The target is a tautomerase-like protein from Pseudonocardia: MGADPVMVVVRVKAPADVDPYTLEAELTRAICARPMTAELVLLPSWRRRSEGGLRRHDFVALLCAARTRSPSELTRAAEKIMGKAVRKRFGVAASAKVRPARSPEEIDAFWCSLRGTPCRL

The starting design is a 90-residue minibinder: DLEEEFEEKLPDDDRKKFRRYYKLMKMYVIWMVAYGKSISEALKKILKKIKKLIKQAKSDKSKDSKSILKILKVLKKLFKKFLKEVEKEQ

Predicted starting complex, target first:
Amino acid sequence: MGADPVMVVVRVKAPADVDPYTLEAELTRAICARPMTAELVLLPSWRRRSEGGLRRHDFVALLCAARTRSPSELTRAAEKIMGKAVRKRFGVAASAKVRPARSPEEIDAFWCSLRGTPCRL
Amino acid sequence: DLEEEFEEKLPDDDRKKFRRYYKLMKMYVIWMVAYGKSISEALKKILKKIKKLIKQAKSDKSKDSKSILKILKVLKKLFKKFLKEVEKEQ
Repeated sequence: MGADPVMVVVRVKAPADVDPYTLEAELTRAICARPMTAELVLLPSWRRRSEGGLRRHDFVALLCAARTRSPSELTRAAEKIMGKAVRKRFGVAASAKVRPARSPEEIDAFWCSLRGTPCRL
Repeated sequence: DLEEEFEEKLPDDDRKKFRRYYKLMKMYVIWMVAYGKSISEALKKILKKIKKLIKQAKSDKSKDSKSILKILKVLKKLFKKFLKEVEKEQ
């Protein structure tokens, strides 16, 4: 019996000069080095100019574990792994926050990335 | 695999973007089914979104909009084929 997948939203703060696709690759590498699989997609985020040299990036990730785990356990594990990875590679000020997606409709906002333009109100 | 066949219809420069958007669409299907939607319902929602994105890309004048439009048209054909196969089995 496989674990049910958990869709999460990942918010990463990293130095402003870090390429967002490099972040995506590093997060994917870190999470998949464990008994957990993930698929991540970098999504354009609405963000202001960098603050204190940090820029926010949003990702959507689908998390699965080799063993059954609750959504909250997967979320916390992913946050710990990703946070450690970004701090190690990009500095101690970098961070990752992970939360469960609330509904499939949250993903609808991310589809705007296909046009190469950020979603705005 | 069927998605590889459709990917080959695109220039090399567009294949990475194709794989990213296919991955997102696949994640969306998996998530909706995990929350109780049928595969058919999930595929119909993806197709509706793709059609909307195609309309938006046609009105965009950026040079990237032409590449995105090609990718979206290929994805539309792919997901239409998935939907037809699913509906045949029902």

The target site combines a helical patch (I107, D108, F110, W111, L114, R115), strand residues (M7, E39 to L42, V60 to L62), the helix bearing Y21 and E24, and nearby loops. All structures and outcomes here are computer predictions, with no laboratory measurement behind them. Each variant edits the binder and is compared with the baseline, the best design so far. The first baseline is the starting design, which has no reliable placement on the target.

## Variant 1

What does K16→R/R20→Q/Y21→F/K49→I do? The modelled interface improves, making this the baseline. The binder now settles into place. On its helix 2, R16 rests against target Y21, Q20 hydrogen-bonds to the backbone of target L42, and F21 covers target W111 and L114. I49, on helix 3, also meets W111. Offering nonpolar groups to this hydrophobic patch plausibly helps, though no edit is tested alone.

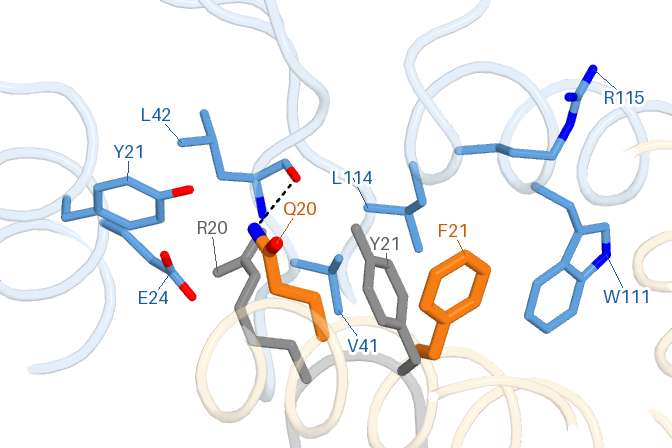
R20→Q/Y21→F near target Y21, L42, W111 and L114, with old side chains gray, new ones orange and target residues blue. Only one of the repeated predictions is pictured each time, with dashes for its possible hydrogen bonds; some don't hold up in repeat predictions, and the text doesn't count them.

## Variant 2

How does K17→V/L24→I/W31→S/I46→R fare? The modelled interaction gets much weaker, and the binder's placement becomes uncertain. In the baseline, K17 bonds to target L114's backbone, L24 nestles among target V60, F110, W111 and L114, W31 covers target M7, P104 and I107, and I46 touches target W111. Serine and arginine seem poor replacements at such nonpolar contacts.

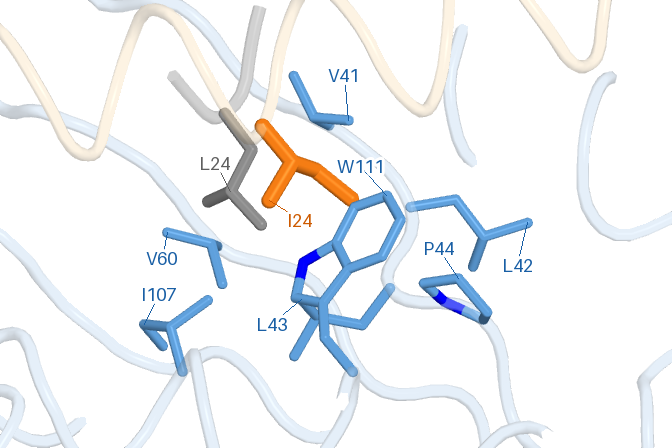
L24→I near target V41, V60 and W111.

## Variant 3

What comes of K26→R/I68→N? The predicted effect is negative, with no dependable pose. K26 had formed a salt bridge with target E39, and I68, on helix 4, had leaned on target R115. Arginine keeps the charge but changes its geometry, while asparagine gives up a hydrophobic surface. Either could matter.

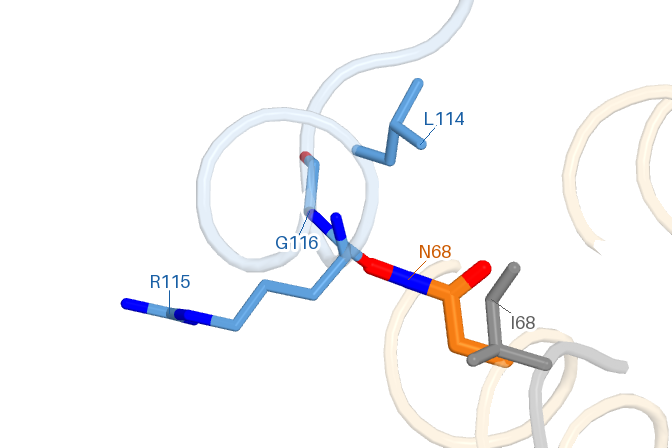
I68→N beside target L114 and R115.

## Variant 4

Where does Q20→M/M27→P lead? The modelled interface deteriorates sharply, leaving the binding position unresolved. Methionine cannot reproduce Q20's hydrogen bond to the backbone of target L42. Proline removes M27's broad contact with target strand residues, including M7, V41, V60 and L62, and probably distorts helix 2 too.

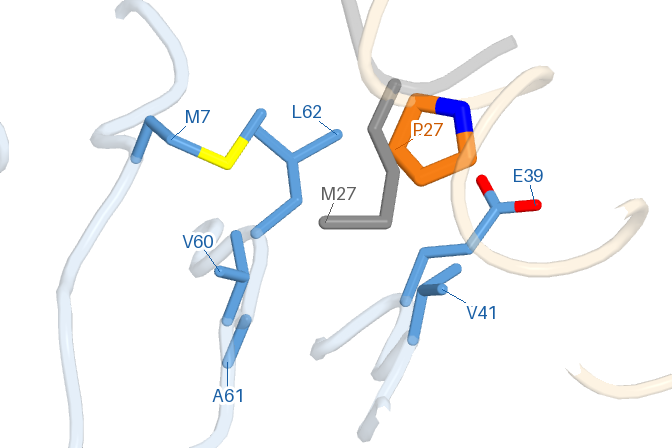
M27→P facing target M7, V41, V60 and L62.

## Variant 5

And M25→V/W31→V? The predicted effect is strongly negative, and no clear pose emerges. M25 had touched target W111, while W31 had spanned target M7, P104 and I107. Valine is short and branches near the backbone, so it may both reach these surfaces poorly and strain the helix.

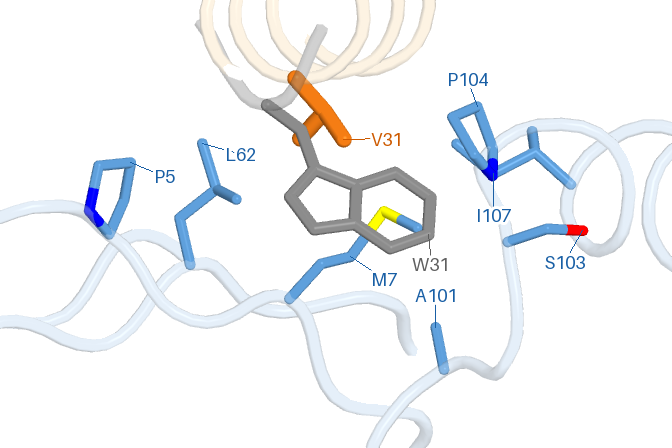
W31→V near target M7, P104 and I107.

## Variant 6

What happens with Q20→L/K23→L? The modelled interaction becomes far weaker, without a trustworthy placement. Q20 and K23 had hydrogen-bonded to the target backbone at L42 and L40, respectively, and K23 had also paired with target E24. Leucine side chains can do none of this, which suggests that this strand edge prefers polar partners.

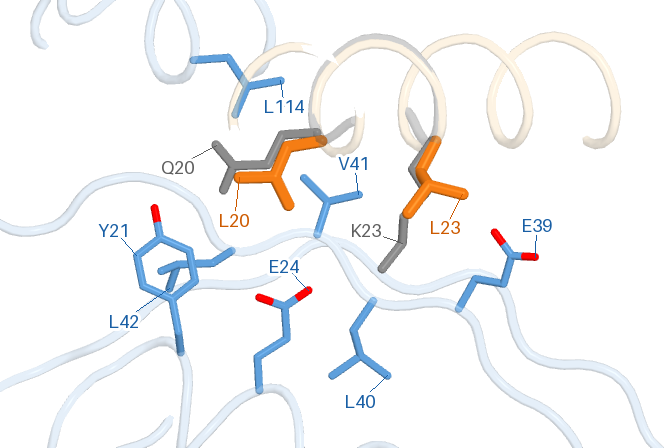
Q20→L/K23→L, overlaid on the earlier design's pose, near target E24, L40 and L42.

## Variant 7

What follows from W31→Y/A57→D? The modelled interface improves greatly, and both edits enter the baseline. Y31 keeps tryptophan's contacts with target M7 and I107 and trades P104 for L62. On helix 3, where A57 only grazed target R115, D57 forms a salt bridge with it. Binder K52 and L53 also reach target L121, and Q56 reaches target C119, although Q20 loses its backbone bond. Better seating of helix 3 may explain the gain.

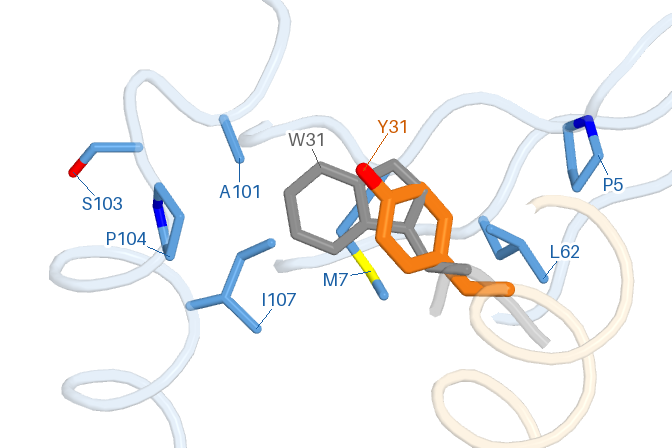
W31→Y among target M7, L62, P104 and I107.

## Variant 8

How does D57→S/I68→M compare? The modelled interaction is essentially unchanged, so the baseline stays. S57 replaces the salt bridge to target R115 with a hydrogen bond, and M68 lies against that arginine as isoleucine did. A neutral polar partner apparently can serve R115 here.

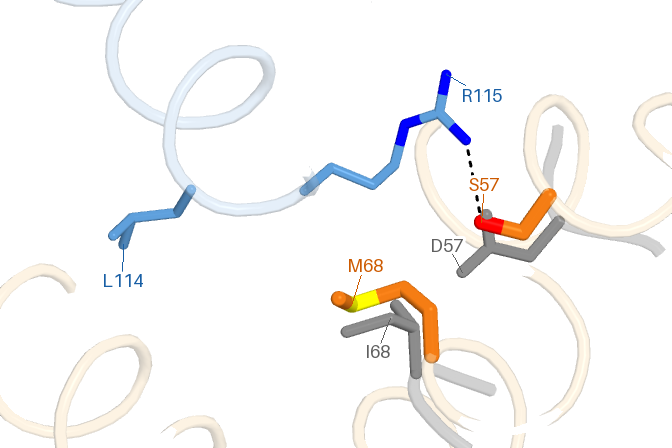
D57→S/I68→M beside target L114 and R115.

## Variant 9

What about Q20→M/I68→V? The predicted effect is heavily negative. M20 retains glutamine's contacts with target Y21 and L114 and adds L42 and P44, while V68 still touches target R115. These contacts do not explain the drop, though every variant so far with a nonpolar residue at binder position 20 has fared badly.

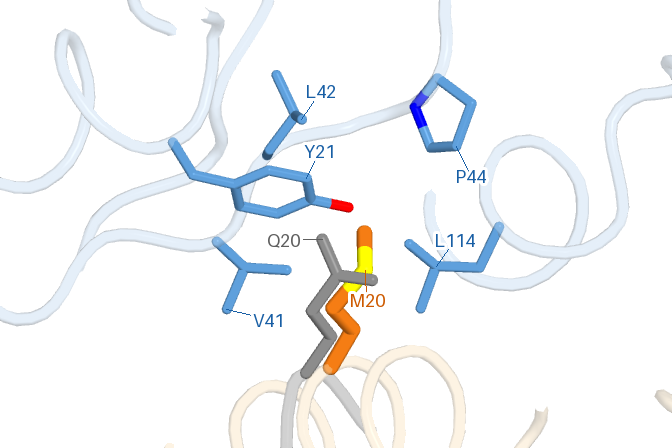
Q20→M near target Y21, L42, P44 and L114.

## Variant 10

What does I49→K/D57→S bring? The modelled interface deteriorates markedly. K49 gains a salt bridge with target D108 but gives up isoleucine's contact with target W111. S57 now scarcely reaches target R115, and helix 3 loses its hold on target C119 and L121. Since variant 8 tolerated S57, the lysine is the likelier cause: a new charge pair may not repay lost hydrophobic packing.

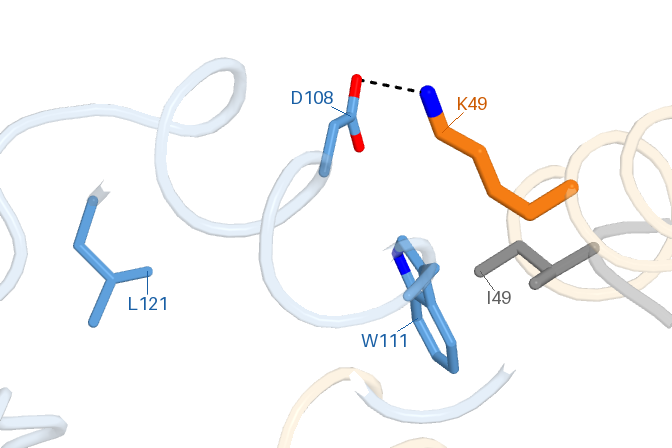
I49→K near target D108, W111 and L121.

## Variant 11

How does R16→L/K17→E/I30→W/Y31→W turn out? The modelled interaction gets much weaker, and the pose is no longer reliable. R16 had rested on target Y21, and K17 had bonded to target L114's backbone, where glutamate cannot donate a hydrogen bond. I30 and Y31 had shared target L62, a spot that two tryptophans may crowd.

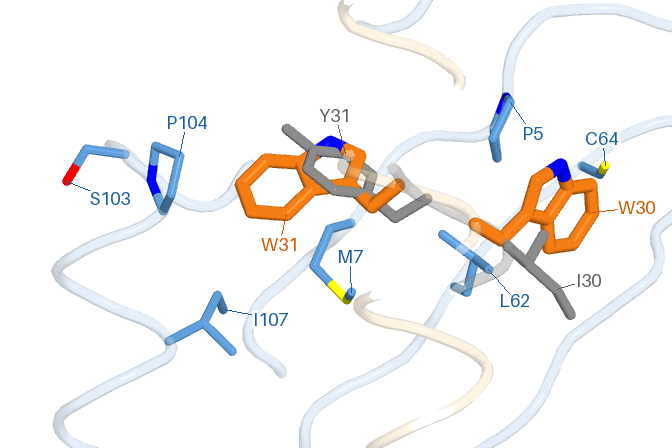
I30→W/Y31→W near target M7, L62 and I107.

## Variant 12

What results from M25→G/Y28→Q? The predicted effect is strongly positive, and this becomes the baseline. G25 gives up most of methionine's contact with target W111. Y28 had lain against target I107 and W111, whereas Q28 keeps I107 and hydrogen-bonds to target D108 and W111. Binder K45 now pairs with D108 and Q20 bonds to target Y21, though K23 loses its salt bridge to target E24. Less bulk and better polar matching may together let the helices fit around W111.

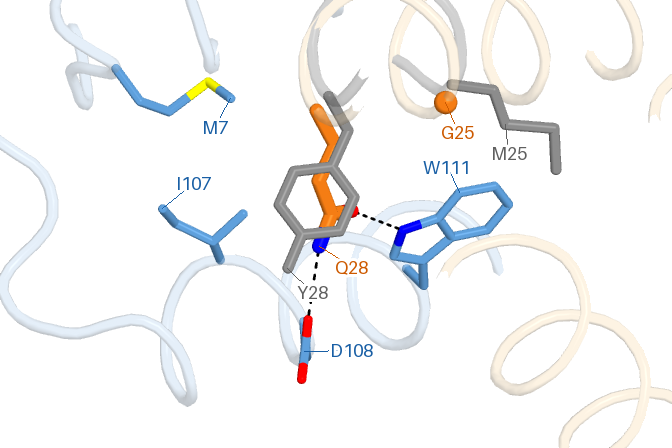
M25→G/Y28→Q beside target I107, D108 and W111.

## Variant 13

Where does L24→M/K26→P leave the design? The modelled interaction gets weaker. M24 preserves leucine's contacts with target F110, W111 and L114, but P26 loses the salt bridge to target E39. Binder Q20 changes partners, and L53 leaves target L121. Proline is the more likely culprit, as it removes a charge and can kink a helix.

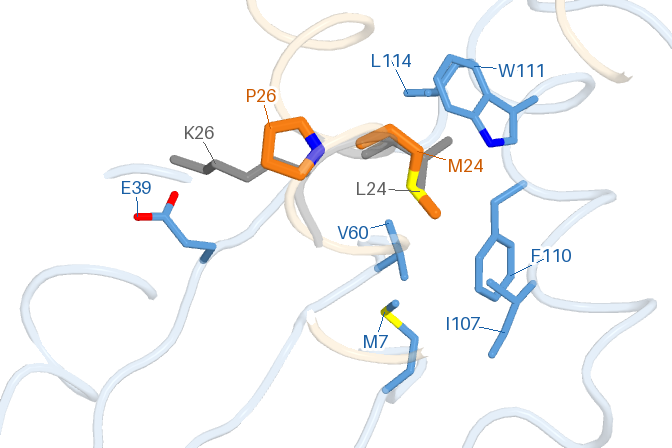
L24→M/K26→P near target E39, F110, W111 and L114.

## Variant 14

What is the effect of F21→A/K52→T? The modelled interface deteriorates. A21 still touches target W111 and L114 but lacks phenylalanine's reach to R115, while T52 keeps lysine's contact with target L121. Binder K17 also loses its backbone bond to L114. The missing ring may leave this patch underfilled.

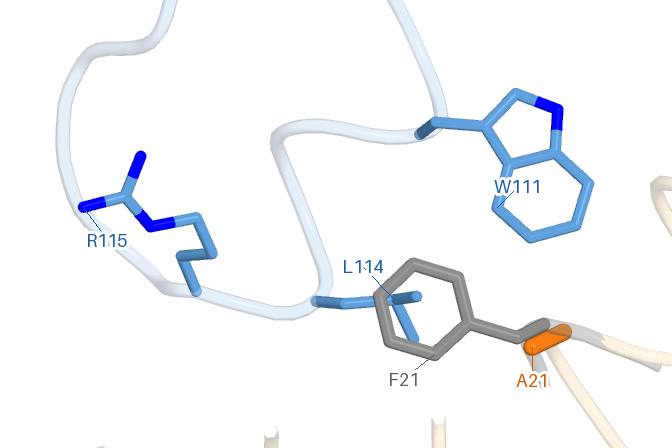
F21→A facing target W111, L114 and R115.

## Variant 15

What do we get from G25→A/Y31→H? The predicted effect is about neutral, and the baseline is kept. A25 makes fuller contact with target W111 than glycine does. H31 holds on to target M7 and L62 but loses I107. Both positions seem to allow modest changes, unless the two effects cancel.

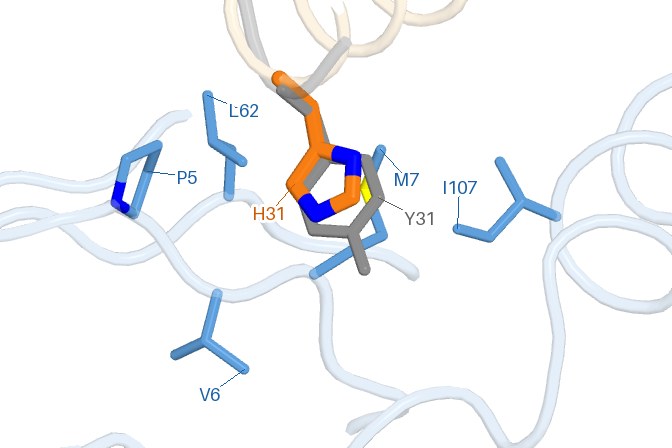
Y31→H near target M7, L62 and I107.

## Variant 16

How does Q28→Y/Y31→W perform? The predicted effect is negative. Y28 touches target I107 but lacks glutamine's hydrogen bonds to D108 and W111. W31 exchanges target I107 for A101, S103 and P104, and binder K26 loses its salt bridge to target E39. Restoring these larger rings may cost more in polar fit than it adds in surface.

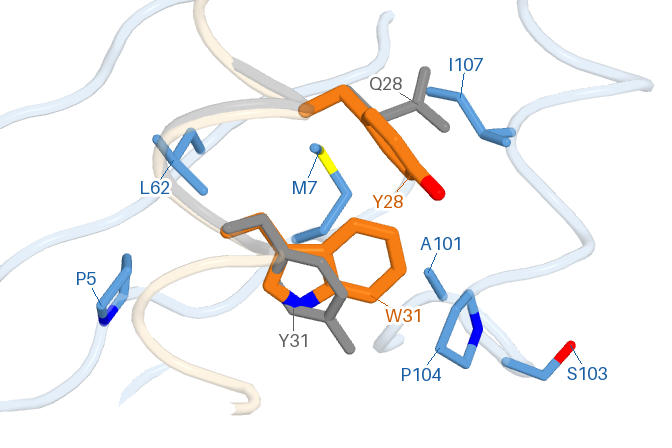
Q28→Y/Y31→W near target M7, L62, P104 and I107.

## Variant 17

What happens under R16→Q/K17→R/F21→S/L53→K? The modelled interaction gets far weaker. Q16 keeps the contact with target Y21, but R17 loses lysine's grip on target L114, and S21 only brushes target W111 and L114. L53 had fitted among target W111, R115, C119 and L121, whereas K53 meets only C112. Stripping two hydrophobic side chains from one patch probably contributes.

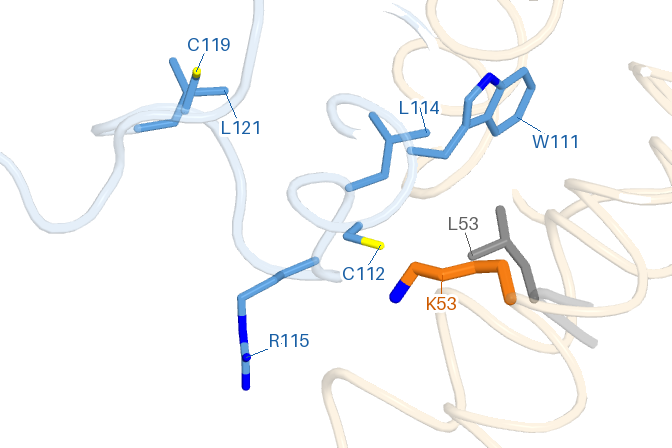
L53→K near target W111, C112, R115 and L121.

## Variant 18

And what of Q28→A/D57→I? The modelled interface deteriorates severely, with no credible pose left. Alanine cannot make Q28's hydrogen bonds to target D108 and W111, and isoleucine cannot form D57's salt bridge with target R115. Two polar links go at once, so their individual shares are unknown.

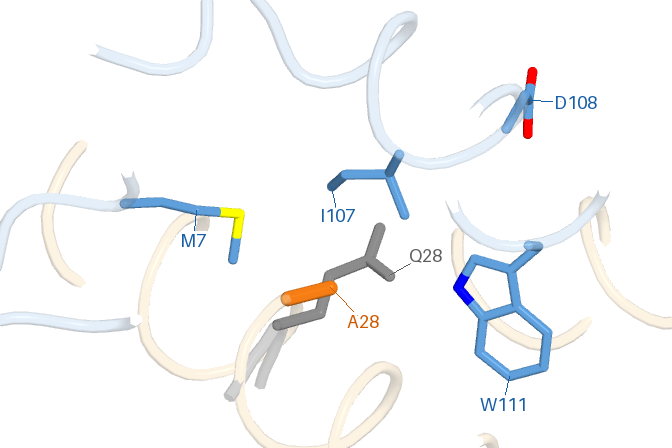
Q28→A beside target I107, D108 and W111.

## What the target wants

The best design is variant 12, which carries the edits of variants 1, 7 and 12. Its interface is confidently modelled, and its predicted interaction is far stronger than the starting design's: DLEEEFEEKLPDDDRRKFRQFYKLGKMQVIYMVAYGKSISEALKKILKIIKKLIKQDKSDKSKDSKSILKILKVLKKLFKKFLKEVEKEQ

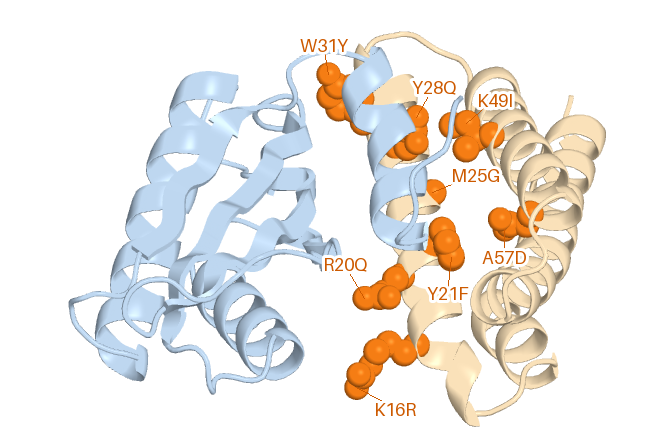
The whole final complex, with the target pale blue, the binder pale orange and side chains that differ from the start as orange spheres.

The predictions favor a hydrophobic cluster around target W111 and L114, supplied by binder F21, L24, I46, I49 and L53. A second patch, target M7 and L62, is served by binder M27 and a medium-sized ring at 31, tyrosine or possibly histidine. Binder position 25 does well with glycine or alanine.

Around these patches, the predictions favor matched polar groups on the binder: glutamine at 28 for target D108 and W111, aspartate or perhaps serine at 57 for target R115, glutamine at 20 for target Y21, and lysines at 17, 26 and 45 for the target's L114 backbone, E39 and D108.

They argue against proline in helix 2, nonpolar residues at binder position 20, charges at 46, 49 or 53, and removing the ring at 21. Because the edits came in groups, each single-position preference remains an inference.